User: The target is a response regulatory domain-containing protein from Chloroflexota: MLQRILVVEDNPDNMYVVDRVLTHQGYAVNQATSGEEALTLAAAEPFELILMDMQMPGLDGYATVRAMRELPGLDSVPVIAVTANSMPGDRERSMEAGCTDYLAKPISTRDLVQLVEHYLGGIRGGENSDR
The starting antibody Fv is: VH: EVQLVQSGAEVKKPGSSVKVSCKASGGTSSDRVANWVRQAPGQGLEWMGGIIPVIDLTNYAQKFQGRVTITADESTSTAYMELSSLRSEDTAVYFCARFYVTRRSLSVIWGQGTMVTVSS VL: QSVLTQPPSASGTPGLRVTISCSGSSSNIGSSSGNWYQHLPGTAPKLLIHSSDERASGVPDRFSGSKSGTSASLAISGLQSEDEADYYCAAIDVKNGTLVFGGGTKLTVL

Predicted starting complex, target first:
């Protein structure tokens, strides 16, 4: 069964690219475009990893992660922060909110795949696996 | 194991309100998502709304918006659904369902159902 | 008028395979999972499939689920008479924050 990732991203073009890359690597992706959508999904569906854009309008990514960590069963789910890295301490702030790790924008697709595989052990060669 | 026990059957007149309770027992916390689903005679399952008590987040189906209120009392591990301005088409069995979510699995535990009959 | 579209009935022969389809949209199955419930009248529903393709605890491995785009499918292999029931697909509609059900499929085992 495919490992399932929640991707939280409000820009539809960015969402499309991330979904395509992760799906190509053999992951199943569910999508949220706001913190409230993300909380709704995370409360009702299991995810093995969450990719969280930290600069969303409305409920920001930091507040969203804090709320998620209060949900039963989500305390150990890896949360990777995606942030502009435009301020000193952005990494530390993400970890204080409850994130597990961090990716700076602009996102390298190679770095994204490597980091997700690090936390999930990844389905190797999803596009190249014939068996 | 967690068991969900709902309040008993009710007979109501049109225009009144009903409040159905759903108590979790058997040892786990009240921090679960509580959803309310009904089934009218001859009809399918219909989600009414839900609450995530720990963050006080409620969502309601558009059909019931303005008539339904879902609350939770964490000290008693009890969720409530109140439906106002009752009509005959609200005659149904009302279920509460709790979702238990981990990173790998979903368990859904259901109450036994509460029959609500709306008649003149 | 269900948000998710299922055939109203299906039938199958004991020992064979049956599939039940569920058609949704980009805001529900397309963005979330297509899940499945079994419902016997007079009882509470029972979760069969979550995460589109994962069996719930205690569900026999002859039940399987899948998702493709905005559609979900339930398959039952080795069909047994006790599988005669109503089957509902369900999904989160992420834009509205709601749980949506299909209209249900009555499965008859002949």
Where does it sit?

Model: Mainly on the target's E37–A44 helical stretch and the E45–E48 loop, with the heavy chain reaching E70 and L71 and the light chain reaching R4, N30 and Q31. Numbering is sequential along each chain. Every structure and binding effect here is computed, not measured.

User: What does light H50F do?

Model: This framework histidine only grazes target P46. The mutant ranks about level with the start, which remains the baseline. Phenylalanine does pack against P46, but that extra contact apparently adds little.

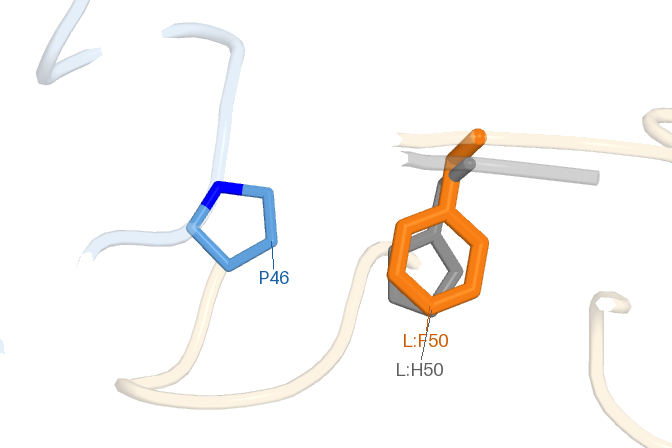
Light H50F beside target P46, with the old side chain gray, the new one orange and target residues blue. Each close-up shows one of several predicted models, with close polar atoms joined by dashes; the text counts only contacts that most of the models share.

User: How about heavy F99M and S105T with light G97N?

Model: Heavy F99 rests on target A44, while heavy S105 brushes P46 and light G97 brushes T40. The calculation strongly disfavors the trio. The antibody adopts another pose, where M99 and T105 have no steady partner and light N97 hydrogen-bonds to target Y16 and R20. Losing the aromatic ring may unseat it, though the mutations are not separated.

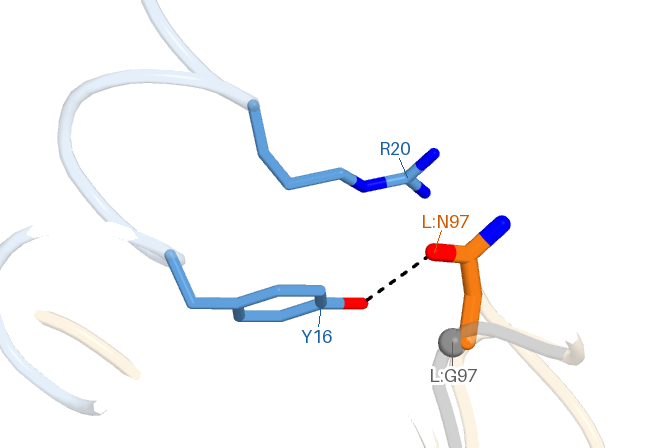
Light G97N with target Y16 and R20, the old binder laid onto the new pose.

User: And heavy R103L and S105I with light S52P?

Model: Heavy R103 lies against target E48 and V77, heavy S105 skims P46, and light S52 skims R4. This mutant scores far below the baseline. No reliable pose emerges, so the cause is open: it removes a positive charge near E48, adds bulk and restricts a loop's backbone all at once.

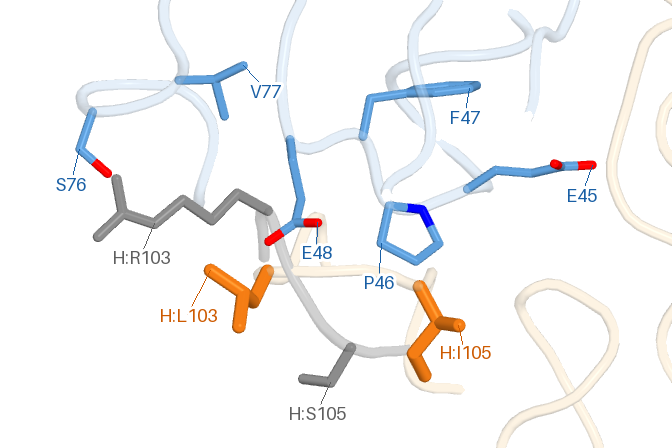
Heavy R103L and S105I laid onto the earlier pose, near target E45–E48, S76 and V77.

User: What about heavy T102S?

Model: T102, in CDR-H3, makes only glancing contact with target P46 and F47. The mutation is predicted to boost binding, and this becomes the baseline. Serine touches the same residues just as lightly, so the contacts don't explain the gain. Dropping a methyl group might let the loop settle more easily.

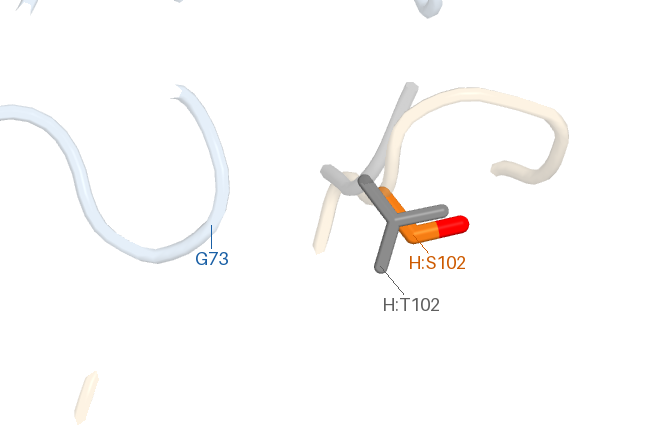
Heavy T102S with target G73.

User: What happens with heavy L106D?

Model: The leucine sits at the edge of target A44 and P46. The result is a large predicted loss. The model cannot place the antibody with confidence. Aspartate is probably a poor match for this nonpolar patch, where it would shed water without gaining a partner.

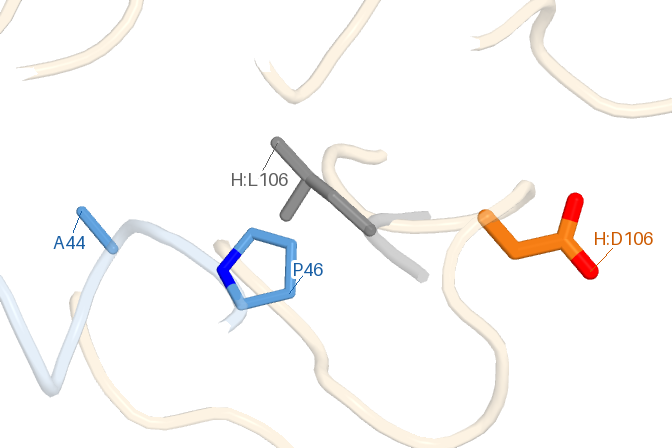
Heavy L106D laid onto the earlier pose, beside target A44 and P46.

User: And heavy R104F?

Model: R104 packs against target E48 and forms a salt bridge with it. The mutant ranks far worse. Phenylalanine ends up grazing target A84, heavy R103 loses its contacts with F47 and E48, and light S33 loses its hydrogen bond to N30. This baseline seems to rely on the charge pair to hold its position.

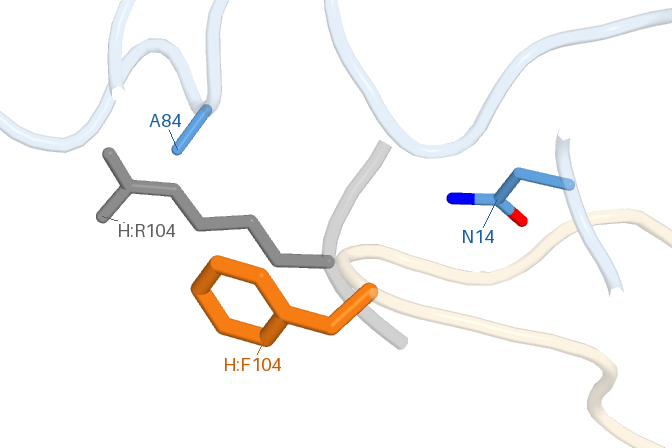
Heavy R104F with target N14 and A84, the old binder laid onto the new pose.

User: What does heavy F99A do?

Model: It removes the ring that covers target A44. That is predicted to diminish binding sharply. Alanine keeps no steady contact with the target. Methionine also loses the contact in its triple mutant, suggesting that a broad aromatic side chain is what reaches the small A44 and perhaps braces CDR-H3.

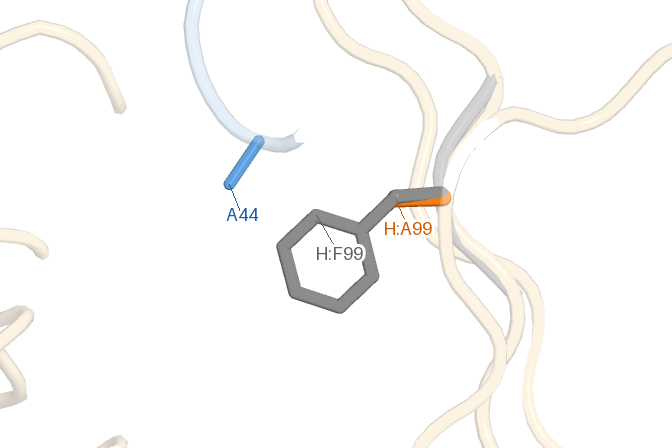
Heavy F99A beside target A44.

User: How do heavy V54A with light I92E and V94L fare?

Model: All are nonpolar contacts: heavy V54 with target E70 and L71, light I92 with L41 and A44, and light V94 with E37 and L41. Together the mutations are heavily disfavored by the calculation. No dependable pose results. A glutamate against L41 and A44 is a plausible culprit, but either valine replacement could contribute.

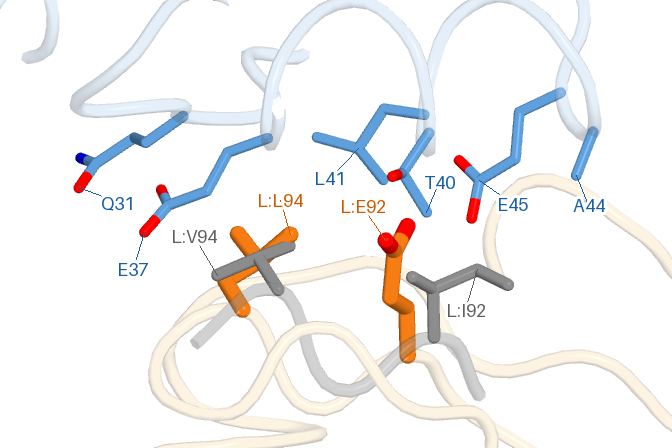
Light I92E and V94L laid onto the earlier pose, with target Q31, E37, T40, L41, A44 and E45.

User: What about heavy V33W?

Model: In this baseline, V33 just brushes target A43 and A44. The mutant scores below it. The pose changes, putting tryptophan on target Y16 and V17. There is probably too little room for so large a ring at the original site.

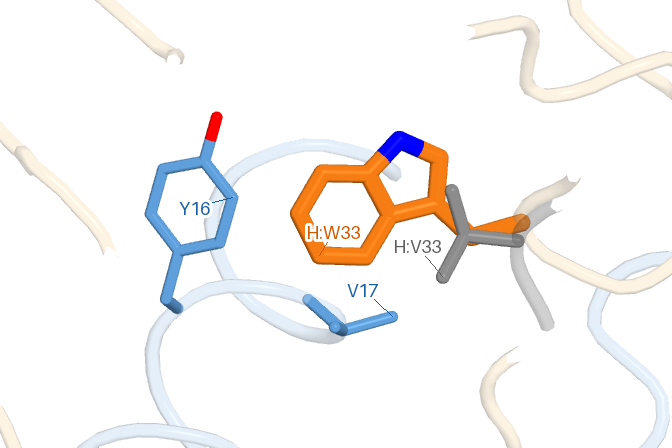
Heavy V33W with target Y16 and V17, the old binder laid onto the new pose.

User: And heavy L57K with light S31R and G97L?

Model: Heavy L57 has no steady partner, light S31 makes a backbone-to-backbone hydrogen bond with target Q31, and light G97 grazes T40. The combination ranks better and takes over as the baseline. Heavy K57 forms a salt bridge with target E36, light R31 keeps the backbone bond and adds packing on Q31, and light L97 lies against E36 and E37. Heavy R103 loses its backbone bond to F47. Longer side chains and positive charge likely suit this acidic end of the helix, though no single mutation can be credited.

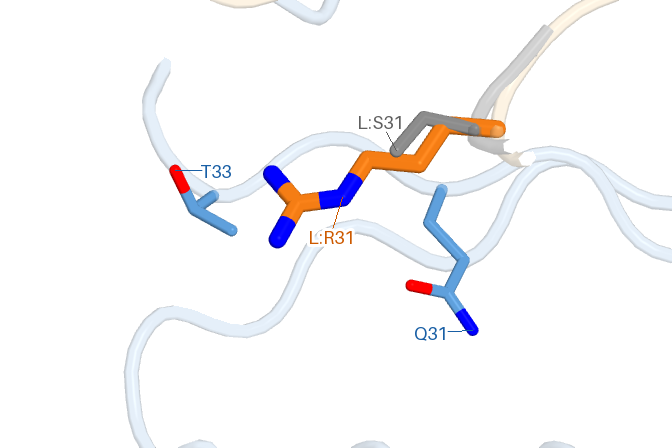
Light S31R with target Q31 and T33.

User: What of heavy S29F and V33S with light L99T?

Model: None of the three old residues holds a steady target contact in the current baseline. This is a predicted gain, and all three are carried forward. Heavy F29 packs against target P72 and G73, while heavy S33 nestles against A43 and hydrogen-bonds to its backbone. Light T99 makes no steady contact, but light I92 picks up T40. A ring over the proline-glycine loop and a small hydrogen-bond donor where tryptophan seems too bulky may both help.

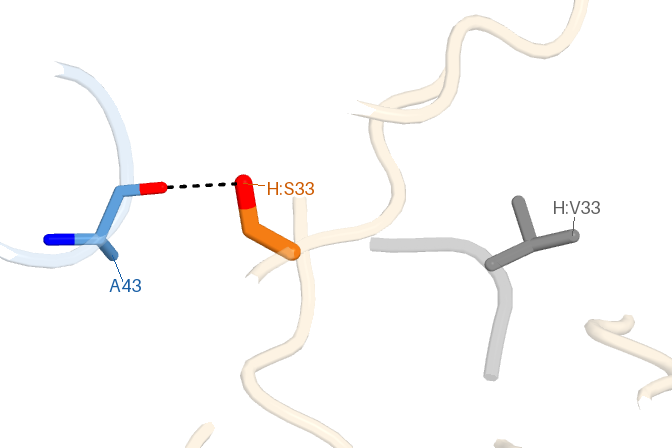
Heavy V33S with target A43, the old binder laid onto the new pose.

User: Does heavy D31M change anything?

Model: D31 lies at the fringe of target P72. The ranking is essentially unchanged, so aspartate stays. Methionine is just as peripheral, which suggests that neither charge nor greasiness matters much here.

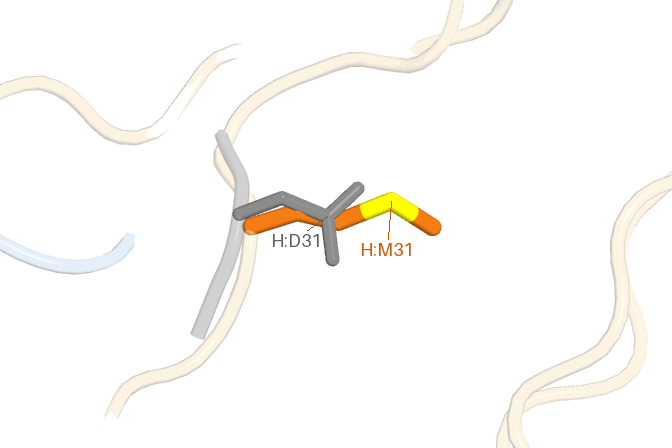
Heavy D31M, with no target residue close enough to draw.

User: What does heavy R104F do on this baseline?

Model: R104 still forms its salt bridge with target E48, but it now also lies against R131, a like charge. The mutant scores about the same and is not kept. Phenylalanine packs on E48, giving up both the attraction and the repulsion. Those may cancel, or the contacts added since the earlier R104F mutant may now hold the pose. Either way, the mutation's effect depends on its background.

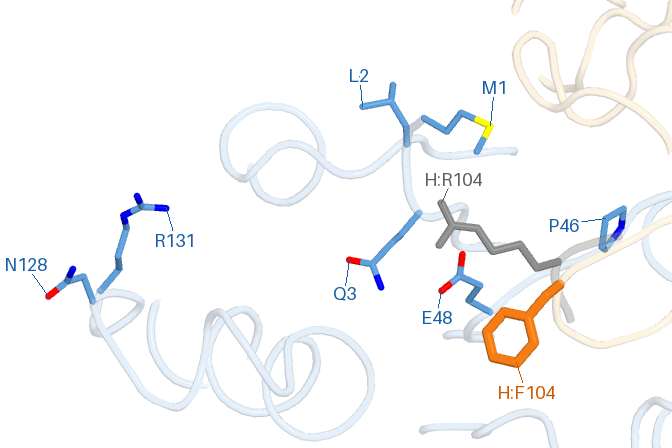
Heavy R104F with target M1, L2, Q3, P46, E48, N128 and R131.

User: How about heavy S102T with light R31S and L97A?

Model: Heavy S102 skims target P46, F47 and G73. Light R31 bonds to the Q31 backbone, packs against that residue and now forms a salt bridge with E37, while light L97 covers E36 and E37. The mutant ranks far worse. It has no trustworthy pose. It reverses two adopted mutations and trims a third, so these residues probably matter as a group, in unknown shares.

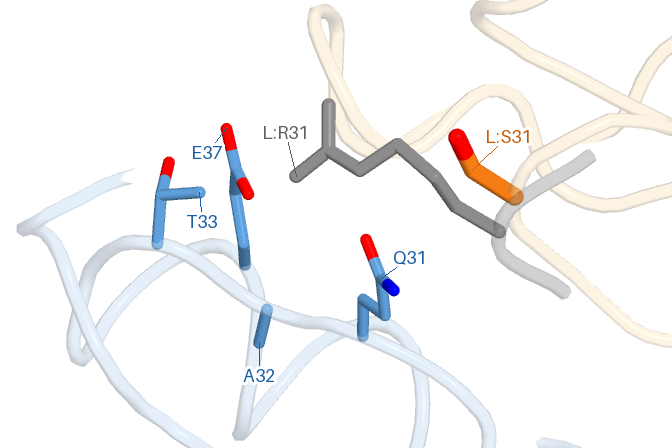
Light R31S laid onto the earlier pose, with target Q31, A32, T33 and E37.

User: And light S32T?

Model: S32 lightly touches target N30, L41 and E45. The calculation shows no clear preference, and serine stays. Threonine packs on L41, but light S33 loses a hydrogen bond to R4 and light I92 loses A44, which looks like an even trade.

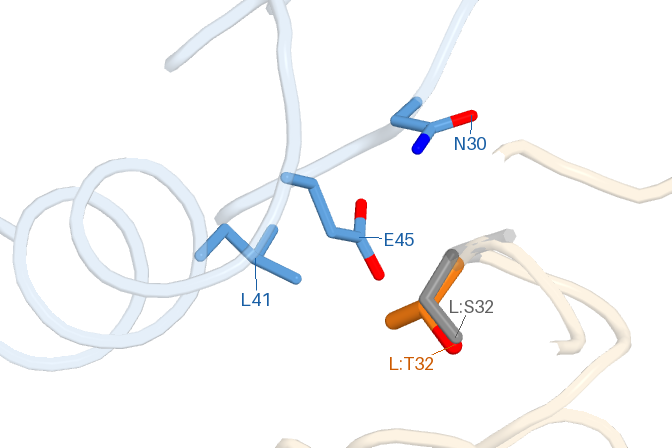
Light S32T with target N30, L41 and E45.

User: What happens with heavy R32Y, V54R and R103Y?

Model: R32 hydrogen-bonds to the backbone of target A42, P72 and G73 and packs among A43, L71, P72 and L74. V54 rests on E70 and L71. R103 bonds to the E48 backbone and lies on V77 and P78, close to the like-charged R131. The set is predicted to diminish binding, so the baseline stands. Y32 merely grazes P72, R54 gains a salt bridge with E70, and Y103 packs on E48. Heavy D31, I55 and K57 gain packing, but heavy S33 and F99 lose A43 and A44. The lost backbone bonds and central contacts probably outweigh the additions.

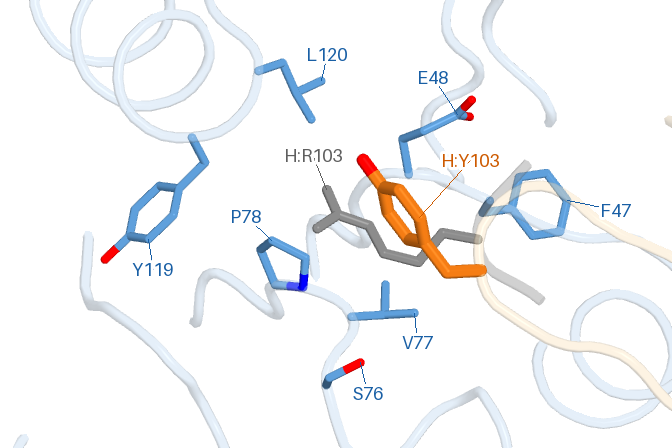
Heavy R103Y with target F47, E48, S76, V77, P78, Y119 and L120.

User: Which design is best overall?

Model: The one carrying heavy S29F, V33S, L57K and T102S with light S31R, G97L and L99T. It ranks far better than the start, and its interface is predicted with confidence.

Its sequence is: VH: EVQLVQSGAEVKKPGSSVKVSCKASGGTFSDRSANWVRQAPGQGLEWMGGIIPVIDKTNYAQKFQGRVTITADESTSTAYMELSSLRSEDTAVYFCARFYVSRRSLSVIWGQGTMVTVSS VL: QSVLTQPPSASGTPGLRVTISCSGSSSNIGRSSGNWYQHLPGTAPKLLIHSSDERASGVPDRFSGSKSGTSASLAISGLQSEDEADYYCAAIDVKNLTTVFGGGTKLTVL

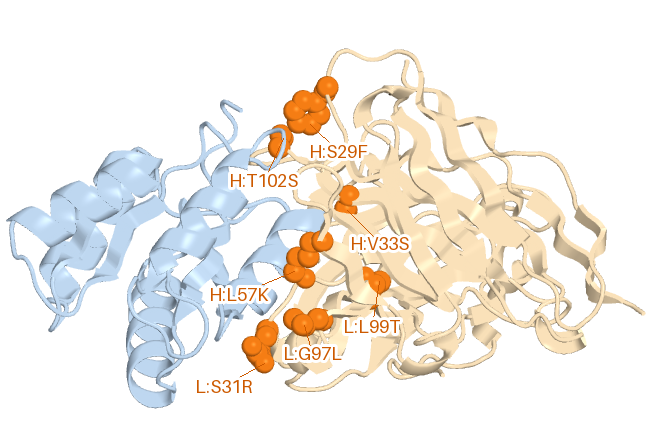
The whole final complex, with the target pale blue, the binder pale orange and side chains that differ from the start as orange spheres.

User: So what does this target want from a binder?

Model: The predictions favor nonpolar cover over target L41, A43, A44 and P46, supplied by heavy I52, F99, V101 and L106 and light I92 and V94. Beside that core they favor small serines at heavy 33, which bonds to the A43 backbone, and heavy 102.

Around the target's E70–G73 stretch, the best design uses an aromatic heavy F29, aliphatic V54 and I55, and R32 to reach backbone groups. On the E36–E37 side it uses long side chains: light R31 for a salt bridge, light L97 for packing, and heavy K57, which ends up against L39. Light S33 hydrogen-bonds to R4, N30 and E45. Heavy R103 and R104 engage E48, although R104 becomes replaceable in the later background. Many of these preferences rest on contacts or grouped mutations alone.

The predictions argue against shrinking heavy F99, putting acid at heavy 106, crowding heavy 33, or trading arginine's backbone bonds for tyrosine rings. Extra packing at light 32 or 50 brings no clear predicted benefit.